# Editing a nanobody against cytochrome c oxidase subunit 5A

The target is mitochondrial cytochrome c oxidase subunit 5A from Caenorhabditis elegans.

Target sequence: GHGDDIMEKWPADKFDNHFINYLNRPEIDGWEVRKALSELHDYDVIPDPKVVEAALRACRRVNDFALAVRFLEAIKIKCGAQKNRDTVYAYIVKQVEPVLKELGIDTPEQLGYGEPEFFVPEPEYWWEKKWYKDYGYDKHPNIQI

Starting nanobody, numbered sequentially rather than by an antibody scheme: ELQLVESGGGLVQAGGSLTVSCAASGFSFIIYNMGWSRQAPGKERELVAYISFSGKIEYEDTVKGRFTISRDNAKNTLYLQMNSLKPEDTAMYYCARLLGPDQPHPYWGQGTQVTVSG

Co-folded model of the target and the binder:
């Protein structure tokens, strides 16, 4: 697998910097942002706050606020159970809160998505929800099965 | 600066138990997947235990039922409790920050030696 070679050969700081450098290009377009975020979510990791900041700024640069909100929702869902959302996801949101304020981006919680209607209980059917499939998570077998 | 410092290794008799630990610093421990790898002399490194940021745990078949991985996110510490140790478990044990259970990373830290006699 070609993505597997990148993971095997890169220390963690190079992984983060790869996405940060790509997302920070001033000429980046909407297709490139969506591709980068899709590739990021294909890995079984929570993005570092610095990567999340770069992603949010790229979404603003291409004027795609919906993508920024969906990116945060994907991170929240990747965290899985409520205890991890209260710790891991909350940590991420807290770290990028100044960026969200600067860019005028509301969190899913501020938009009324604090209790996701499409979240299913821990049995197995997450990957069949439309918005979950729109992020490509049904094709990533390590995400909260 | 990212640091992973393993400790707790030593000499133990076959059938015995030992716990190794890994103190992590320089990164946001709670968002990362972690694991333990080992390398015996003349052999390739192998991942023996994995714990995701969300608490999902996986073990290599040869240690399943004998080893228990855990994490303490408040203390930024990763643990491996090893029971029913065998001479084949003799290796240098490394703590690792991982991107996934099937996607090994270079392991970081000096490691801690576990030697099982008898």
């Amino acid at each position: 697998g070609h993505g597997d070679d990148i993971m095997e050969k890169w220390p963690a700081d190079k992984f983060d910097n790869h996405f940060i450098n790509y997302l920070n290009r001033p000429e980046i377009d909407g297709w490139e942002v969506r591709k980068a975020l899709s590739e990021l979510h294909d890995y079984d990791v929570i993005p570092d706050p610095k990567v999340v900041e770069a992603a949010l700024r790229a979404c603003r640069r291409v004027n795609d606020f919906a993508l920024a909100v969906r990116f945060l929702e994907a991170i929240k869902i990747k965290c899985g159970a409520q205890k991890n959302r209260d710790t891991v996801y909350a940590y991420i949101v807290k770290q990028v809160e100044p960026v969200l304020k600067e860019l005028g981006i509301d969190t899913p919680e501020q938009l009324g998505y604090g209790e996701p209607e499409f979240f299913v209980p821990e049995p197995e059917y997450w990957w069949e929800k439309k918005w979950y499939k729109d992020y490509g998570y049904d094709k990533h077998p390590n995400i909260q099965i | 600066e990212l640091q992973l410092v393993e400790s707790g290794g030593g000499l133990v008799q076959a059938g015995g138990s030992l716990t190794v630990s890994c103190a992590a610093s320089g990164f946001s421990f709670i968002i990362y997947n972690m694991g333990w790898s080992r390398q015996a002399p003349g052999k390739e490194r192998e991942l023996v235990a994995y714990i995701s940021f969300s608490g999902k745990i996986e073990y290599e078949d040869t240690v399943k039922g004998r080893f228990t991985i855990s994490r303490d996110n408040a203390k930024n510490t990763l643990y491996l409790q090893m029971n029913s140790l065998k001479p084949e478990d003799t290796a240098m044990y490394y703590c690792a920050r991982l991107l996934g259970p099937d996607q090994p990373h270079p392991y970081w830290g000096q490691g801690t030696q576990v030697t099982v006699s008898g």

All structures and outcomes here are computed predictions, not measurements.

## Step 1: I30L, Y50R, L99I, H105I

These edits span the binder's three loops: I30L in CDR1, Y50R in CDR2, and L99I and H105I in CDR3. The starting design has no reliable placement on the target, so its contacts are unknown. For this set, predicted binding is steady. The placement stays uncertain, and the starting sequence remains the working design.

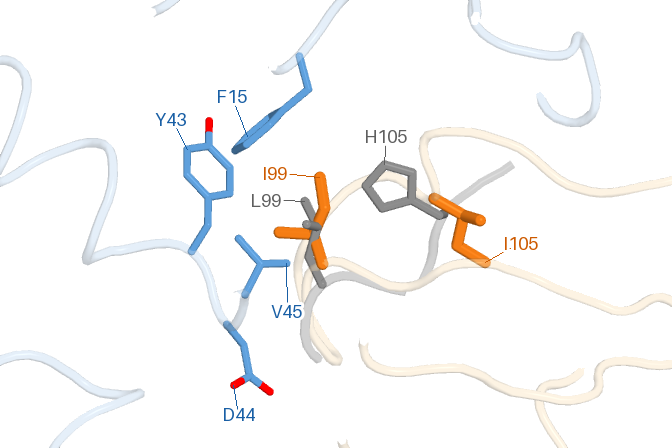
L99I and H105I near target Phe15, Tyr43, Asp44 and Val45, with the old binder overlaid on the new pose (old side chains gray, new orange, target blue). Here and below, any dashes link polar atoms that lie close in one sampled model; a bond that most other predictions lack is treated as absent in the text.

## Step 2: Y32H

Y32H puts a smaller, more polar ring at a CDR1 position with no known partner. Modeling suggests that the binder retains about the same affinity. Neither version docks convincingly enough to show why, and the tyrosine stays.

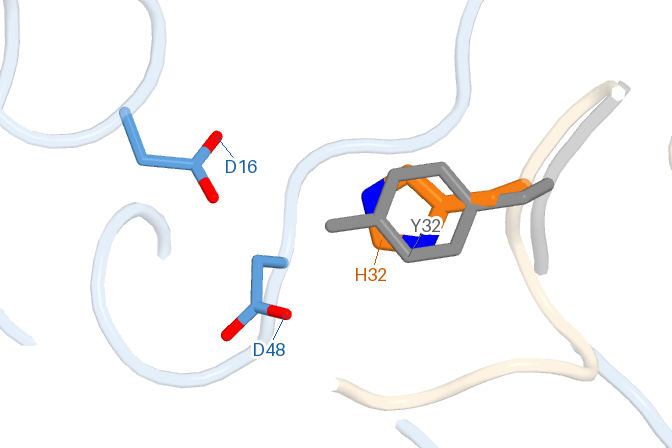
Y32H beside target Asp16 and Asp48.

## Step 3: P106A

P106A replaces a CDR3 proline whose contacts are likewise unknown. The prediction flags it as slightly tighter than the working design, and it is carried forward. The binder now takes a definite position, although the alanine makes no consistent contact. Releasing proline's backbone constraint may let the loop fit better.

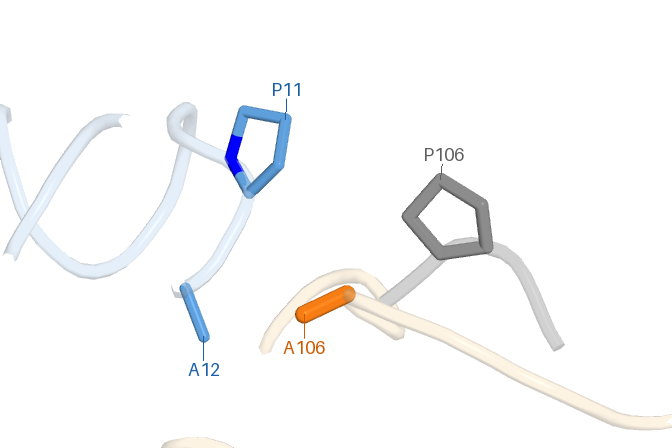
P106A near target Pro11 and Ala12, with the old binder overlaid on the new pose.

## Step 4: I30F, L99V

I30F enlarges a side chain resting on target Val88 and Tyr91, while L99V shortens one touching target Val45. For this pair, computed binding is steady, so neither is kept. In a shifted pose, both positions hold their partners and binder Val99 adds target Tyr43. Losses at binder Ile31 and Phe53 may offset the gains.

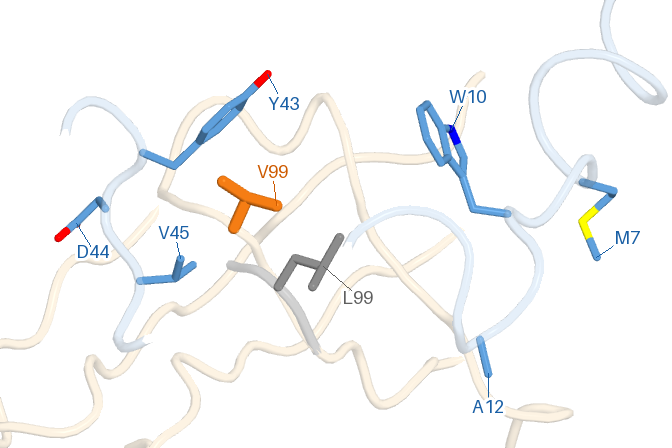
L99V with target Trp10, Tyr43, Asp44 and Val45.

## Step 5: N33I, F53Q, L99I, Y107K

N33I removes a CDR1 amide that hydrogen-bonds to the backbone of target Asp44. F53Q replaces a CDR2 ring lying against target Ile46, Lys78 and Cys79. L99I reshapes the contact with target Val45, and Y107K changes a CDR3 residue without a regular partner.

Modeling suggests that the binder loses affinity, and the set is dropped. No dependable pose remains. Losing the hydrogen bond or the nonpolar ring could be responsible, but the effects cannot be separated.

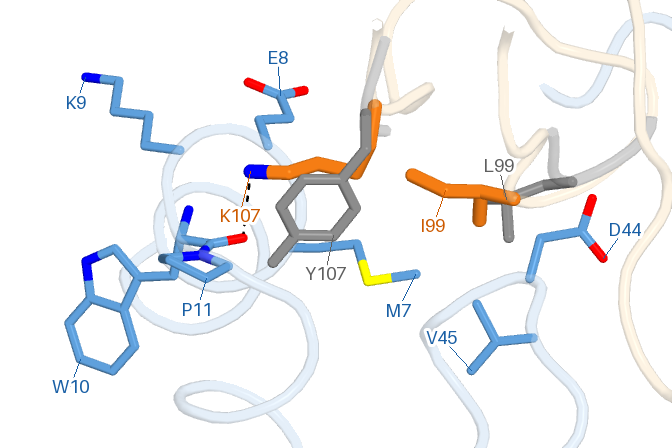
L99I and Y107K with target Met7 through Pro11, Asp44 and Val45, the old binder overlaid on the new pose.

## Step 6: I30F, Q103L

I30F again alters the contact with target Val88 and Tyr91, and Q103L makes an unengaged CDR3 residue nonpolar. The predicted binding is probably indistinguishable from that of the working design, which stays. Binder Leu103 reaches target Tyr43, and as the pose moves, binder Arg97 forms salt bridges with target Asp13 and Asp16. Binder Ile31 loses contacts, perhaps cancelling the benefit.

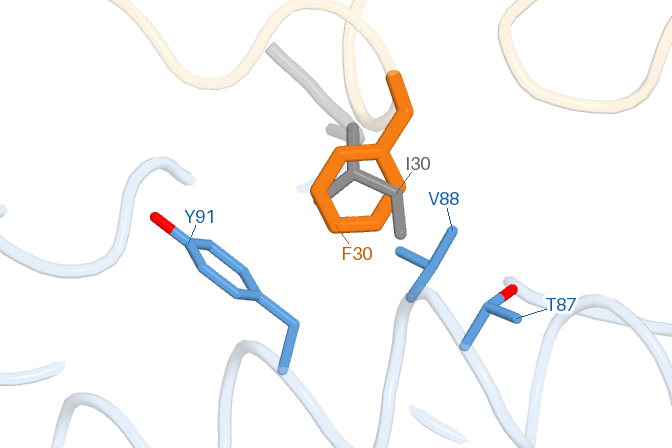
I30F beside target Thr87, Val88 and Tyr91.

## Step 7: F53V

F53V removes the ring touching target Ile46, Lys78 and Cys79. For this edit, expected binding is steady, and phenylalanine stays. The valine meets target Ile46 and Val88, and its backbone hydrogen-bonds to target Asn84. This patch apparently accepts a smaller nonpolar group.

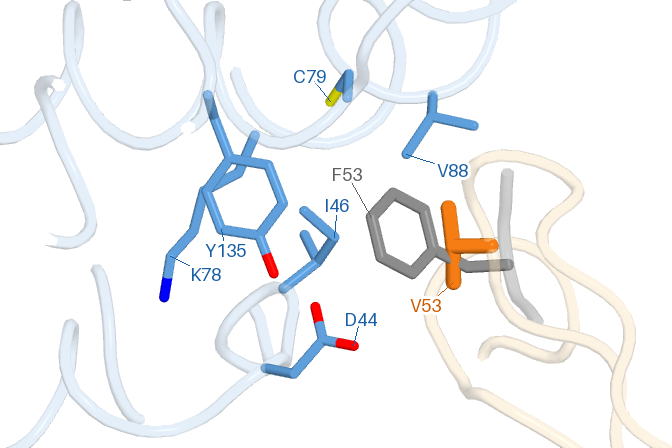
F53V among target Ile46, Lys78, Cys79 and Val88.

## Step 8: I30L, F53W, L99V, H105N

I30L changes the residue on target Val88 and Tyr91, F53W the ring on target Ile46, Lys78 and Cys79, and L99V the residue on target Val45. H105N replaces a histidine with no lasting contact. Modeling suggests that the binder gains affinity, and all four edits enter the working design.

Binder Trp53 keeps the old partners, adds target Val45, Asn84 and Val88, and hydrogen-bonds to target Asp44, which phenylalanine's side chain cannot do. Binder Val99 moves to target Phe15, while the binder's Leu30 holds the same neighbors and its Asn105 stays free. Broader packing may help, but no single edit can take the credit.

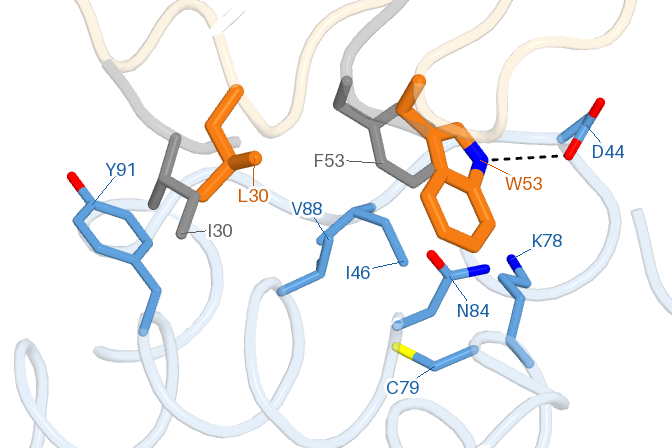
F53W and I30L with target Asp44, Ile46, Lys78, Cys79, Val88 and Tyr91.

## Step 9: N33W, G55V

N33W enlarges the residue bonded to the backbone of target Asp44, and G55V adds a side chain at a noncontacting CDR2 position. The pair is flagged as probably matching the working design in predicted affinity, and is not kept. Binder Trp33 preserves the bond and leans on target Asp44, while binder Val55 finds no partner. The pose shifts and binder Trp53 loses its hydrogen bond and some packing, suggesting an even trade.

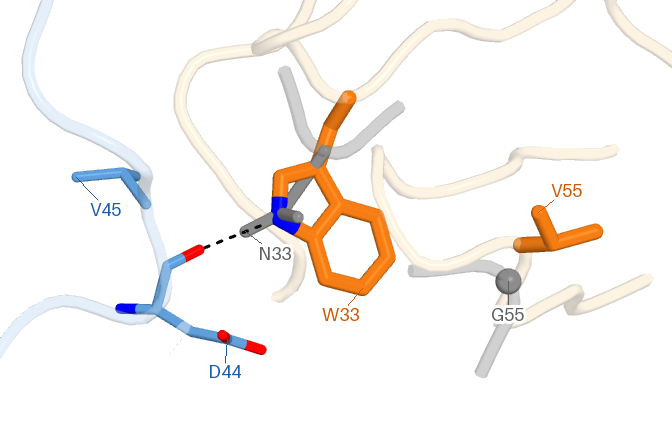
N33W and G55V near target Asp44 and Val45.

## Step 10: P104G

P104G replaces a CDR3 proline that has no consistent target contact. For this edit, predicted binding is far lower, so the proline stays. The binder can no longer be placed reliably. Contacts do not explain this, but flexible glycine may undo a loop shape that proline supports.

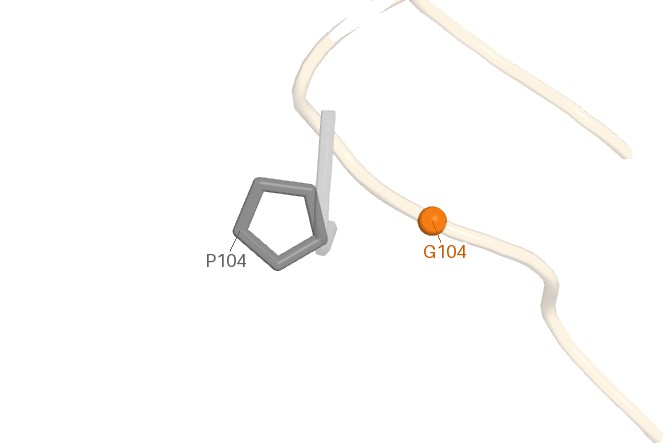
P104G, with no target residue near enough to draw.

## Step 11: W53F

W53F shrinks the ring that bonds to target Asp44 and covers the patch around target Ile46. Modeling suggests that the binder retains its affinity, and tryptophan stays. In a shifted pose, phenylalanine touches target Ile46, Cys79 and Val88 without the hydrogen bond. That bond seems dispensable here, perhaps because new contacts elsewhere compensate.

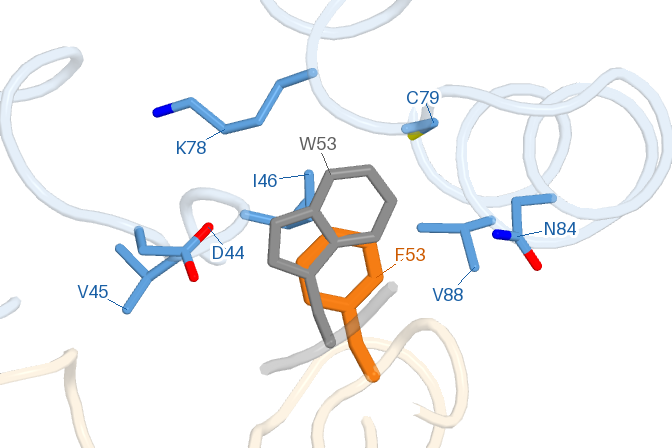
W53F among target Asp44, Ile46, Cys79 and Val88.

## Step 12: W53Q, V99Y

W53Q swaps that same broad ring for a polar amide, and V99Y enlarges the residue touching target Phe15. The prediction flags the pair as far looser than the working design, and it is discarded. No credible pose emerges. Lost nonpolar surface at binder position 53, crowding at 99, or both could be the cause.

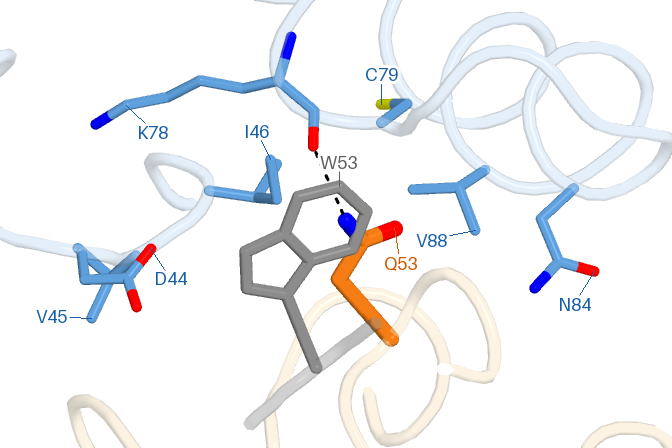
W53Q with target Asp44, Ile46, Lys78, Cys79 and Val88.

## Step 13: S28P, L30F

In CDR1, S28P replaces a serine that touches and hydrogen-bonds to target Tyr91, and L30F replaces the leucine on target Val88 and Tyr91. For this pair, predicted binding is far higher, and both join the working design.

Binder Pro28 rests against target Tyr91 without the hydrogen bond, binder Phe30 keeps leucine's partners, and binder Ile31 trades target Ile92 for Val88. Proline may stiffen the loop against this helix. Phenylalanine at 30 brought no gain in earlier combinations, which hints at a role for proline without isolating it.

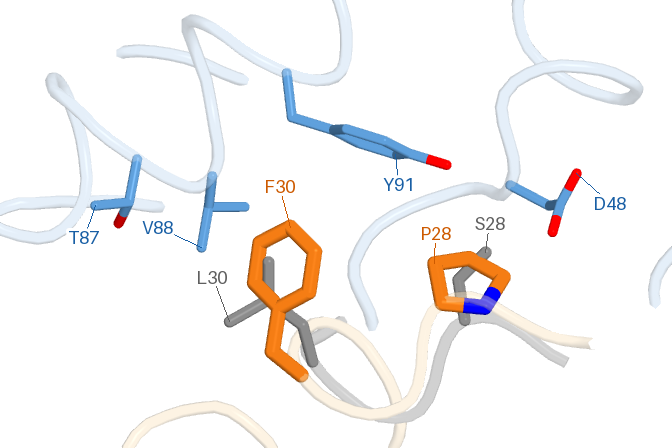
L30F and S28P beside target Asp48, Thr87, Val88 and Tyr91.

## Step 14: F30E, I31R, W53L, P101Y

F30E and I31R put charges in place of nonpolar residues touching target Val88 and Tyr91. W53L removes the ring by target Asp44 and Ile46, and P101Y replaces a noncontacting CDR3 proline. Modeling suggests a large loss of affinity, and none is kept. The docking becomes unreliable. Burying charges against a nonpolar surface is a plausible cost, though the other edits may contribute.

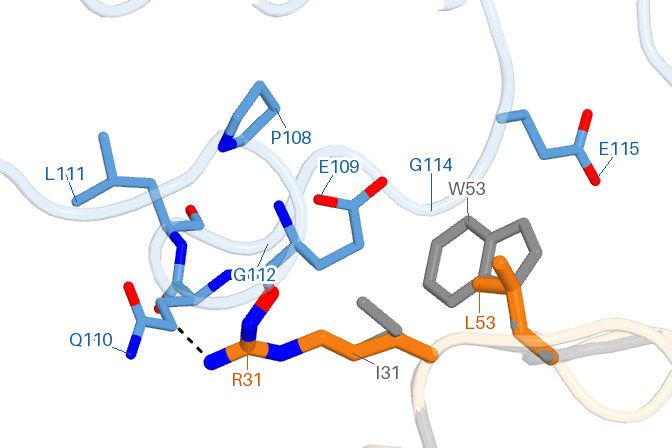
I31R and W53L with target Pro108, Glu109, Leu111 and Glu115, the old binder overlaid on the new pose.

## Step 15: P28A, P104E

P28A replaces the proline on target Tyr91, and P104E one that now touches target Trp10. The pair is flagged, with some doubt, as looser in predicted binding, and both prolines stay. The pose moves: binder Ala28 touches target Trp10 and Tyr91, while binder Glu104 has no stable partner. Polar links from binder Tyr32 to target Asp16 and from binder Lys56 to target Asp44 disappear, possibly because the loops are less constrained.

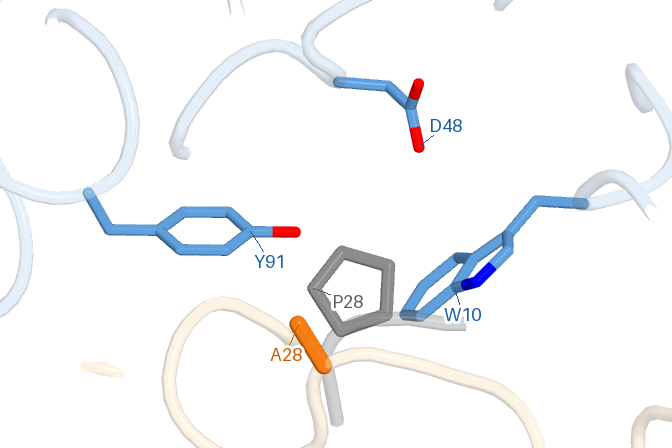
P28A with target Trp10, Asp48 and Tyr91.

## Step 16: P28H, V99Y

P28H alters the contact with target Tyr91, and V99Y enlarges the valine now touching target Phe15 and Tyr43. For these edits, computed binding is far lower, so neither is kept. Binder His28 hydrogen-bonds to target Tyr91 and reaches target Pro49, and binder Tyr99 meets target Phe15 and Val45. However, binder Ile31 leaves target Val88 and Tyr91, and binder Trp53 loses its hydrogen bond. The larger residues may win their contacts by displacing more useful ones.

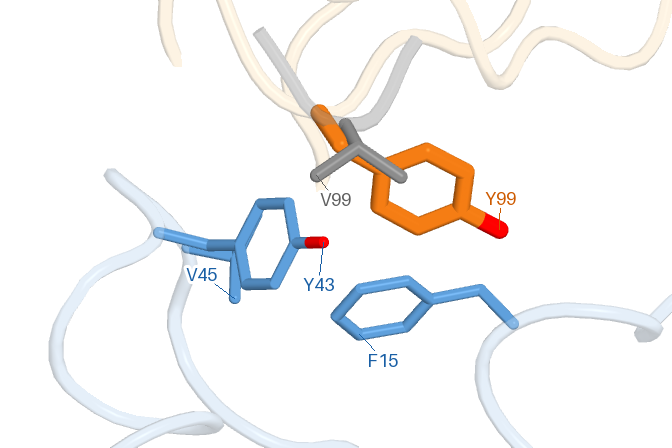
V99Y beside target Phe15, Tyr43 and Val45.

## Step 17: P28A, W53F

P28A trims the residue on target Tyr91, and W53F the ring bonded to target Asp44. Modeling suggests that the binder loses affinity, and the working design stands. Binder Ala28 still touches target Tyr91, and binder Phe53 meets target Ile46, Cys79 and Asn84. The pose shifts, again breaking the polar links of binder Tyr32 and Lys56. Since W53F alone was neutral in an earlier design, losing proline is the likelier cause.

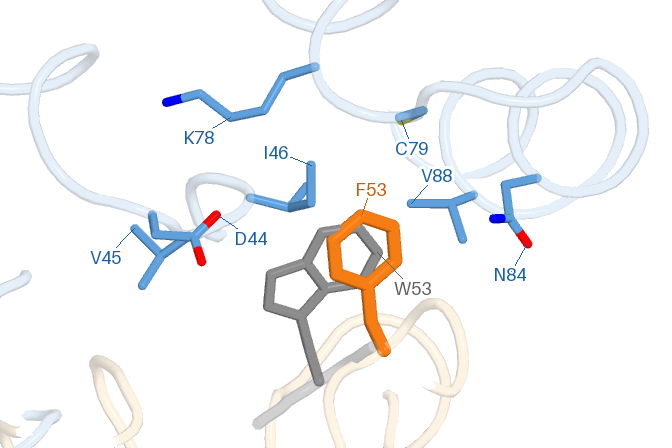
W53F among target Asp44, Ile46, Cys79 and Asn84.

## What this target wants from a binder

The best design is the one from step 13: ELQLVESGGGLVQAGGSLTVSCAASGFPFFIYNMGWSRQAPGKERELVAYISWSGKIEYEDTVKGRFTISRDNAKNTLYLQMNSLKPEDTAMYYCARLVGPDQPNAYWGQGTQVTVSG

It carries S28P, I30F, F53W, L99V, H105N and P106A. It is predicted to bind far better than the start, with moderate confidence in its interface.

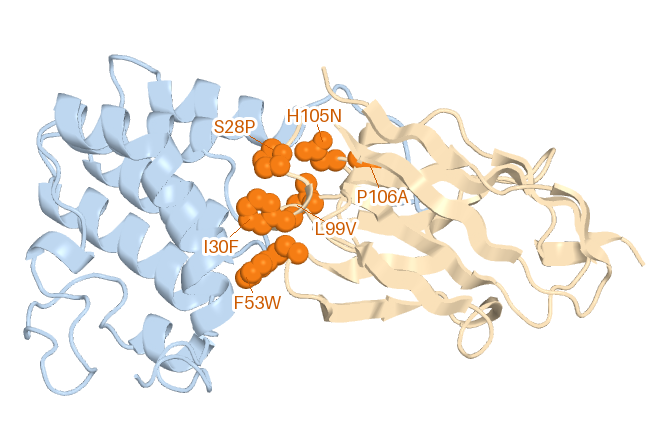
The whole final complex, with the target pale blue, the binder pale orange and side chains that differ from the start as orange spheres.

The predictions favor a nonpolar CDR1 face, with binder Pro28, Phe30 and Ile31 against the target helix bearing Val88 and Tyr91. They also favor a nonpolar residue at binder position 53, near target Ile46 and Cys79. Tryptophan reaches furthest there, although single swaps show little preference for size.

Polar contacts accompany this packing. Binder Tyr32 hydrogen-bonds to target Asp16 and Asp48, while target Asp44 receives a backbone hydrogen bond from binder Asn33 and a salt bridge from binder Lys56.

In CDR3, the favored arrangement has compact binder Val99 against target Phe15 and Tyr43. Binder Pro104 touches target Trp10, and binder Ala106 bonds to it backbone to backbone. Positions 104 and 106 each affected predicted binding before showing a contact, so loop shape probably matters too.

The predictions argue against glycine at binder position 104. On the evidence of combined edits only, they also disfavor replacing binder Pro28 or introducing charges at 30 and 31, glutamine at 53 or tyrosine at 99.